Mutating a nanobody against HicA

The target was the HicA protein of Syntrophobacter fumaroxidans, and the binder was a nanobody of 119 residues.

Target sequence: MDGCTMNEEEGLDPAQRRTLYEILENSFRAKSGWDKVEGLFRALGAGFADNGDSRIQVFLNDVVAVFHRPYTQKEIHKGALMSVKRFLIQAGVAKPGE

Starting nanobody sequence: QVKLQESGGGLVQPGGSLRLSCASSVPVSSLFLMGWYRQAPGKQRELVAGIFRSGRIYYADSVKGRFTISRDDAKNTVFLQMNSLTTEDTAVYYCNAVLKSGGTYSSYWGQGTQVTVSS

Predicted complex (target, then binder):
């Protein structure tokens, strides 16, 4: 069985699956939103490189993106969420099982 | 340690071209990712183009079709060919290399080279 377009659900807990679904459907709104996104990235197997105090490089499946981690902000701006969604789609991450 | 040295920046008229070079102190074929970022005055540094060890290439939407990244393993150098330049491309351009060792990613930066697009 190939793994090119694997469903990433196997490594996600139910809350992380919900987060992924909501990001891909443009419905994600949560307190501590960035913490949830980072947790999702780690569960999907992403790599991280420090790019400065507030910036990180994130790598998944030969895709790279740079995110600005807000040090005081608990919710993610809509523009940043679109960047997260684009990154996940480019990295080949599919909606959970549905 | 990875040391990076950019060159090729300068002053150019709108519509002109420049070719940036980034020489690496280690084989570029051993690096997980090399790329170019740019930072205009008062702006955040942004990713412009990248080339993974696998050969996969990324471009920011603002430069697609105008910029070309390439790698020369024999010269340990990555290039950014920049065509059809506009004043919006004026920035300091930084070379970046990412080394992956086990599960750890380390990022290294050059000192930057100024690109100024002005009539």
């Amino acid at each position: 069985m190939d793994g090119c377009t694997m469903n990433e659900e196997e490594g996600l807990d139910p809350a992380q699956r919900r987060t992924l679904y909501e990001i891909l459907e443009n419905s994600f709104r949560a307190k501590s939103g960035w913490d949830k996104v980072e947790g999702l990235f780690r569960a999907l197997g992403a790599g991280f490189a420090d790019n400065g105090d507030s910036r990180i490089q994130v790598f998944l499946n030969d895709v790279v993106a740079v995110f600005h981690r807000p040090y005081t902000q608990k919710e993610i701006h809509k523009g940043a969420l679109m960047s997260v969604k684009r990154f996940l789609i480019q990295a080949g991450v599919a909606k959970p099982g549905e | 340690q990875v040391k990076l040295q950019e060159s090729g920046g300068g002053l150019v008229q709108p519509g002109g071209s420049l070719r940036l070079s980034c020489a690496s102190s280690v084989p570029v074929s051993s690096l997980f990712l090399m790329g170019w970022y740019r930072q205009a005055p008062g702006k955040q540094r942004e990713l412009v183009a990248g080339i993974f060890r696998s050969g996969r290439i990324y471009y920011a939407d603002s430069v697609k079709g105008r910029f070309t990244i390439s790698r020369d393993d024999a010269k340990n150098t990555v290039f950014l060919q920049m065509n059809s330049l506009t004043t919006e491309d004026t920035a300091v351009y930084y070379c970046n290399a990412v080394l992956k060792s086990g599960g750890t990613y380390s990022s290294y930066w050059g000192q930057g080279t100024q690109v100024t697009v002005s009539s």

Residues are numbered sequentially along each chain, without an antibody numbering scheme. The site lay mostly on the target's strands, which presented G47, A49, F59, V63, V64 and V66 alongside the polar N51, R55 and Q57. D62 sat in an adjoining loop and R86 in a helix. The nanobody met this surface with its three CDR loops and part of its framework.

All structures and changes in binding were computed predictions, and none was measured. Each mutant was built from and compared with the parent sequence, meaning the best design up to that point.

The first mutant was N96I/Y105G/S107Y, all in CDR3. N96 and S107 had hydrogen-bonded to target Q57, and Y105 had lain against target G47, A49 and F59. The change seemed to hurt predicted binding badly, and the parent sequence was kept. The mutant could not be placed reliably on the target, so its contacts were unknown. Isoleucine has no side-chain group for hydrogen bonding and glycine leaves a ring's space empty, so either could have contributed.

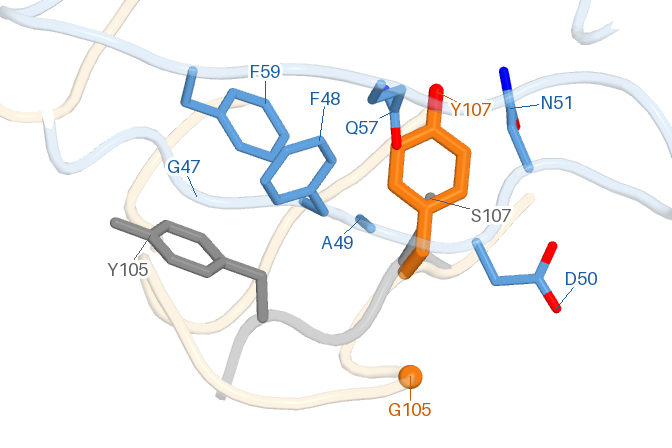
S107Y and Y105G are laid onto the parent's pose near target A49, Q57 and F59, with old side chains gray, new ones orange and target residues blue. The close-ups each come from a single predicted structure, whose polar contacts are dashed; the description keeps to bonds found in a majority of the models.

N96L/Y105L again replaced the partner of target Q57 and the ring over target G47, A49 and F59, leaving binder S107 alone. Following these mutations, the modelled complex showed severely impaired binding. No dependable arrangement emerged. Leucine offers Q57 no polar partner, and its branched shape may cover the small G47 and A49 less well than a flat ring.

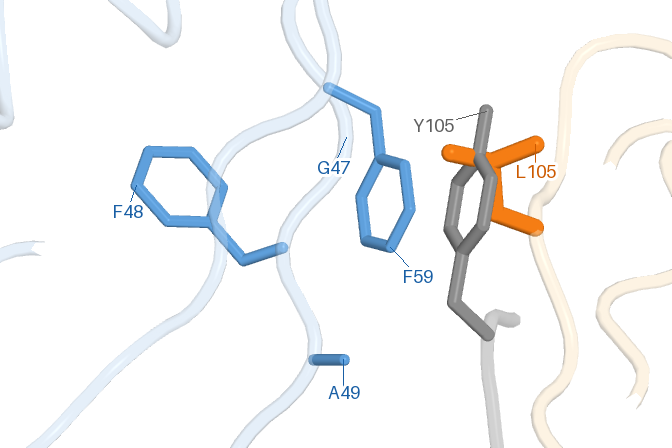
Y105L is shown beside target G47, A49 and F59.

N96E/Y105T put polar residues at the same two positions, facing target Q57 and the patch around target G47. Given this pair, the model expected greatly diminished binding. The binder's position was again uncertain. Glutamate can accept a hydrogen bond, but it brings a charge that is costly to bury, and threonine was probably too short to stand in for tyrosine.

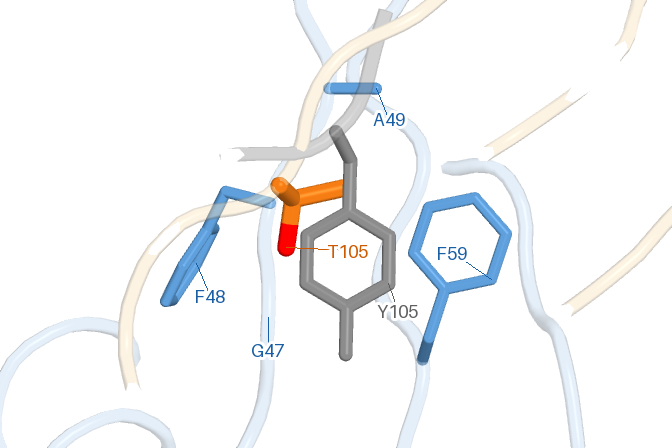
Y105T is shown with target G47, A49 and F59.

L33E/F52L/Y105R altered all three CDRs. L33 had touched target F59 and V64, F52 had rested on target D62, V63 and V64, and Y105 had covered the G47 patch. The predicted complex was far less stable, with no well-defined geometry. Placing charges against largely nonpolar surface was a plausible cause, although the loss of the F52 ring could also have mattered.

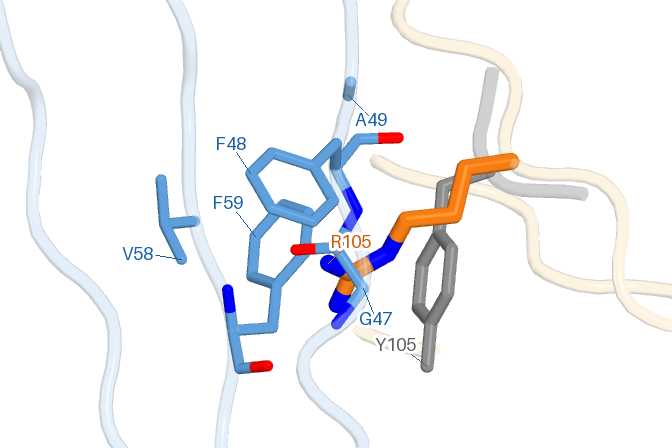
Y105R is overlaid on the parent's pose near target G47, A49 and F59.

F52L/V98L exchanged hydrophobic residues for other hydrophobic residues. F52 had contacted target D62, V63 and V64, while V98 in CDR3 had touched target F59. The change appeared to do great harm to predicted binding, and the model could not settle on a placement. Hydrophobicity alone was evidently insufficient. Leucine lacks both the flat face of phenylalanine and the branch next to the backbone that valine has.

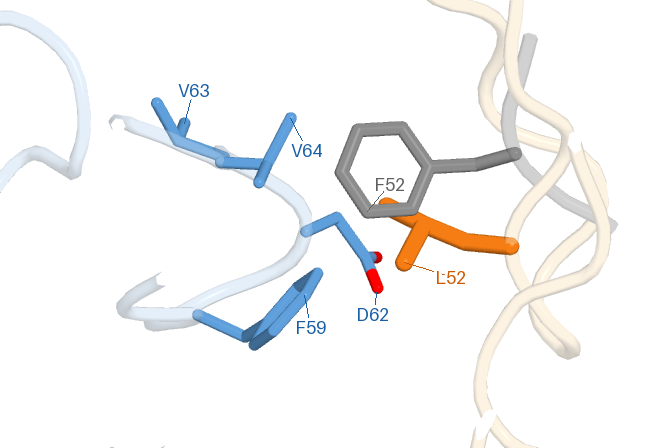
F52L is shown against target F59, D62, V63 and V64.

In I57K/V98I, the first mutation replaced a CDR2 residue with no consistent target contact, and the second replaced the valine against target F59. Following these mutations, the complex showed improved predicted binding, and the mutant became the parent sequence. I98 still lay against F59, K57 made no lasting contact, and binder L47 gained one with target V66. Isoleucine keeps valine's branching and adds a carbon, which may have filled the space beside F59 better, but a contribution from K57 could not be excluded.

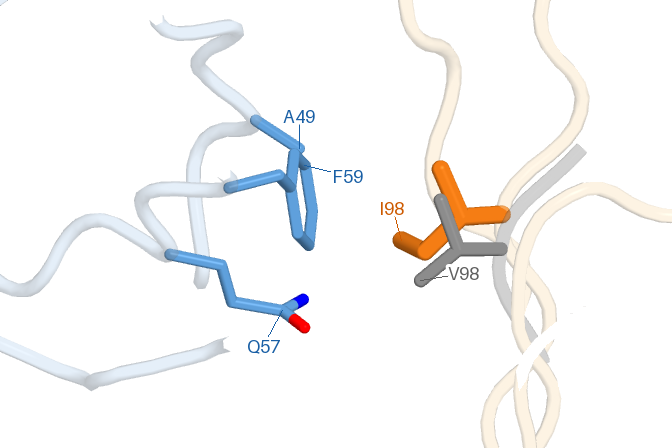
V98I is shown near target A49, Q57 and F59.

The next mutant was F32R/L33N/S107N. In CDR1, F32 had touched target F59, and L33 both F59 and V64. S107 by now only grazed target A49, D50 and Q57. Given these mutations, the model expected much weaker binding than for the new parent. It found no trustworthy structure for the complex. Arginine and asparagine probably stripped F59 of much of its nonpolar cover.

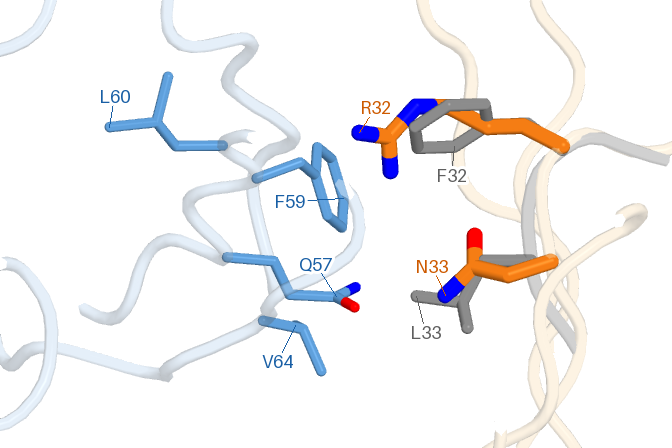
L33N and F32R are laid onto the parent's pose near target F59 and V64.

F52Y/N96L added a hydroxyl to the ring on target D62, V63 and V64 and removed the amide bonded to target Q57. The resulting complex was predicted to be much less stable, and its arrangement was unresolved. N96L had already appeared in a poor mutant, so the lost hydrogen bond might have been enough. The hydroxyl could also have been crowded, but its effect was not isolated.

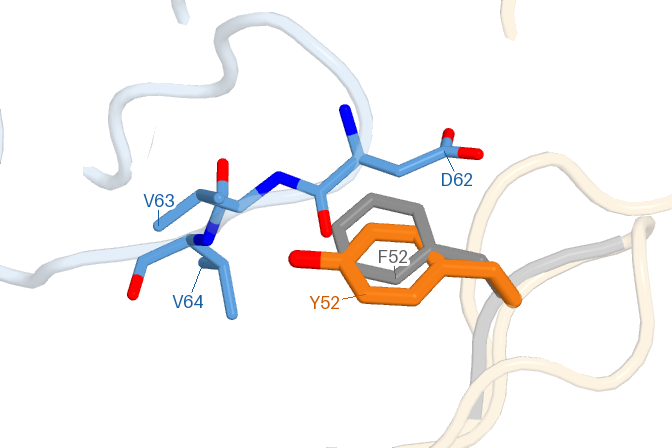
F52Y is overlaid on the parent's pose beside target D62, V63 and V64.

F32L/R56Y/Y105L replaced F32 on target F59, R56 on target D62, and Y105, which in this parent touched target G47 and F59. The change seemed to weaken predicted binding sharply. With no credible placement to inspect, the cause could only be inferred. F59 would have lost aromatic neighbours, and the acidic D62 a positively charged one.

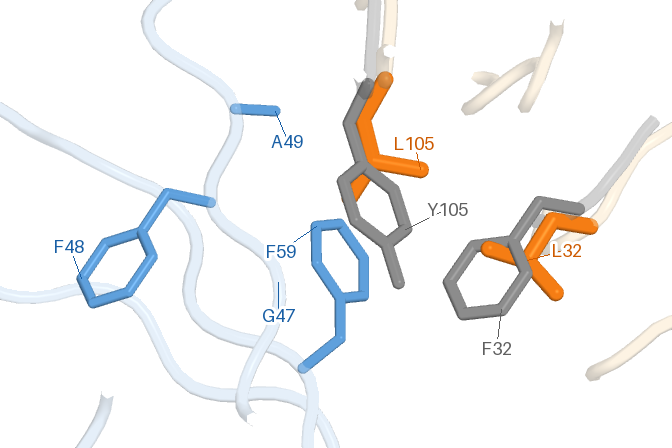
Y105L and F32L are shown around target G47, A49 and F59.

F32M/Y105L changed the same rings beside target F59 while leaving binder R56 in place. Following this pair, the modelled complex showed heavily impaired binding and no consistent orientation. Keeping the arginine was therefore not enough. Flexible methionine and branched leucine apparently could not together reproduce the packing of the aromatic side chains.

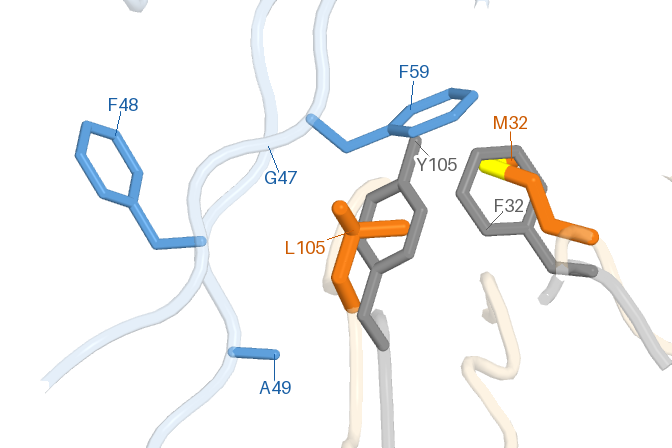
Y105L and F32M are shown near target G47, A49 and F59.

F52K/R56Y/Y105L kept binder F32 but replaced the CDR2 residues over target D62, V63 and V64, along with the tyrosine on target G47 and F59. For this mutant the model expected binding to be greatly reduced. It could not locate the binder with any certainty. Although lysine might in principle pair with D62, it would be a poor cover for the valines, and the recurring Y105L was also suspect.

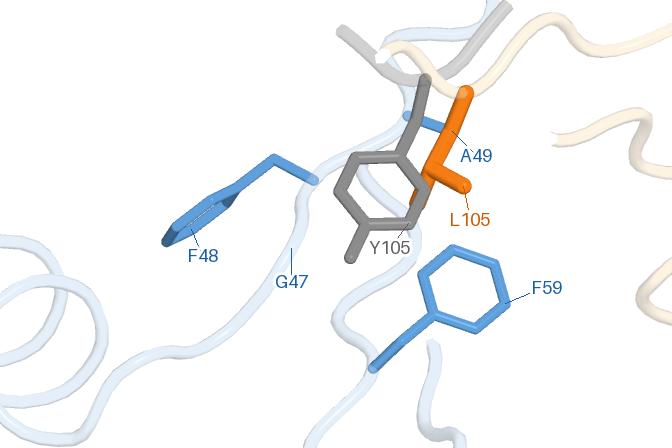
Y105L is shown next to target G47, A49 and F59.

F32D/F52L/Y58F changed F32 on target F59, F52 on target D62 to V64, and Y58, a CDR2 residue touching target V64. The computed complex was far less stable, and its contacts could not be assigned. An aspartate against the F59 ring and a smaller residue at position 52 seemed likelier causes than the loss of the Y58 hydroxyl.

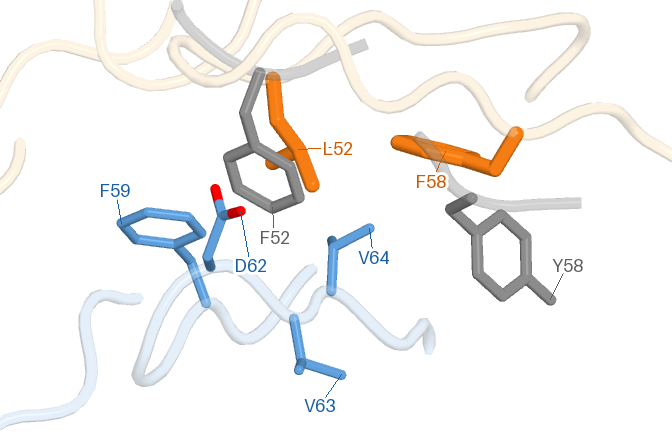
F52L and Y58F are shown with target F59, D62, V63 and V64.

L33F/M34V altered neighbouring CDR1 residues. L33 had contacted target F59 and V64, whereas M34 had no regular contact with the target. The change seemed to help predicted binding, and both mutations were carried forward. F33 touched the same target residues as the leucine, and V34 made no consistent contact. Elsewhere, binder F52 now reached target F59, and binder Y37 gained a hydrogen bond to target N51. The larger ring may have tightened the hydrophobic cluster, though V34 could have helped by adjusting the loop.

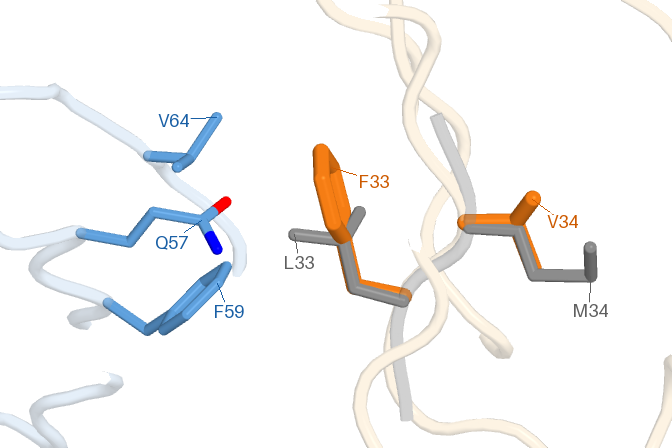
L33F and M34V are shown near target Q57, F59 and V64.

In Y58H/N96Q/S101R, Y58 had touched target V64, N96 had hydrogen-bonded to target Q57, and S101 in CDR3 had made no stable contact. Following these mutations, the complex showed better predicted binding, and this mutant became the parent sequence. H58 still touched V64, Q96 kept the bond to Q57, and R101 found no lasting partner. Binder Y37 lost its packing against Q57, and binder W109 its packing against target N51. Glutamine preserved the neutral amide that isoleucine, leucine and glutamate had lacked, which may explain why it was tolerated. The contacts did not explain the gain itself.

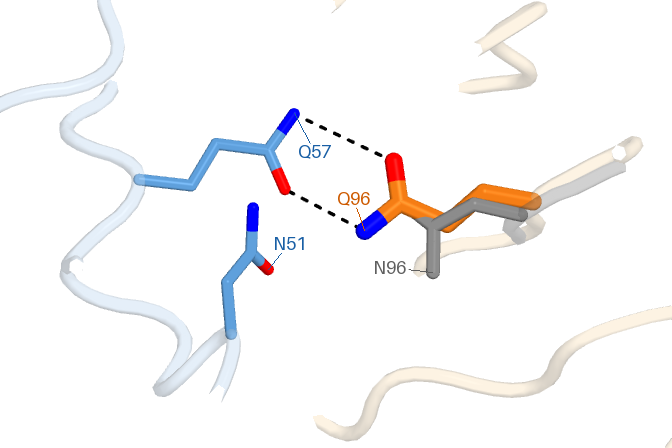
N96Q is shown with target N51 and Q57.

F32Q/F52W/S107T replaced F32 on target F59, F52 on target F59 and D62 to V64, and S107, now just brushing target N51. Given these mutations, the model expected far poorer binding and gave no reliable placement. Glutamine would have put a polar group against F59, while tryptophan may have been too bulky for the space that phenylalanine occupied.

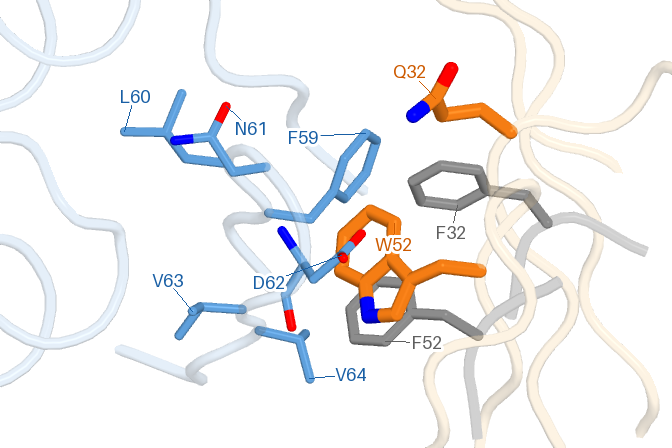
F52W and F32Q are shown beside target F59, D62, V63 and V64.

F33Y/R56I/Y105R changed F33 on target F59 and V64, R56 on target D62, and Y105 on target G47 and F59. The complex was predicted to be much less stable, and the parent sequence was retained. The binding geometry was uncertain. The mutations plausibly pushed a hydroxyl into the hydrophobic cluster, deprived D62 of a favourable charge and removed a ring from beside F59.

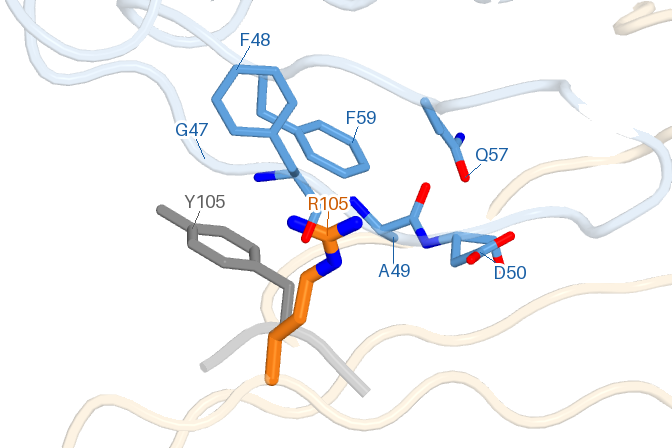
Y105R is laid onto the parent's pose near target G47, A49 and F59.

The best design overall carried L33F/M34V/I57K/Y58H/N96Q/V98I/S101R. It was predicted to bind far better than the starting nanobody, and its interface was modelled with confidence.

Final nanobody sequence: QVKLQESGGGLVQPGGSLRLSCASSVPVSSLFFVGWYRQAPGKQRELVAGIFRSGRKHYADSVKGRFTISRDDAKNTVFLQMNSLTTEDTAVYYCQAILKRGGTYSSYWGQGTQVTVSS

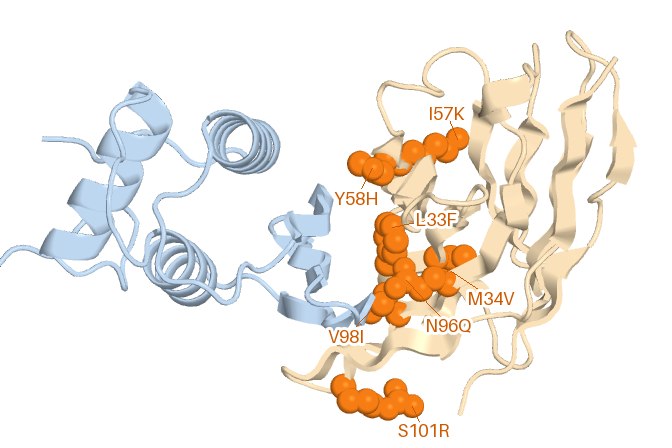
The final complex is shown with the target pale blue, the binder pale orange and the side chains that differ from the start as orange spheres.

The predictions favored a close-fitting hydrophobic cover for target F59 and V64, supplied by binder F32, F33, F52, I98 and Y105. Every mutant that fared worse had changed F32, F52 or Y105, and every improved mutant had kept them all. Modest enlargement to phenylalanine at position 33 and isoleucine at 98 accompanied gains, and histidine served beside V64 at position 58. Because mutations always came in groups, these preferences remained inferences.

Around this core, the predictions favored a neutral amide at binder position 96 for target Q57, and retention of binder S54 and R56 beside target D62. The framework also took part in the final model: Y37 hydrogen-bonded to target N51 and Q57, Q44 hydrogen-bonded to target R55, L47 lay against target V64 and V66, and D61 formed a salt bridge with target R86. The changes to avoid, on this computed evidence, were replacing the three original rings, putting charged or polar groups at positions 32 and 33, and giving up the amide that faced Q57.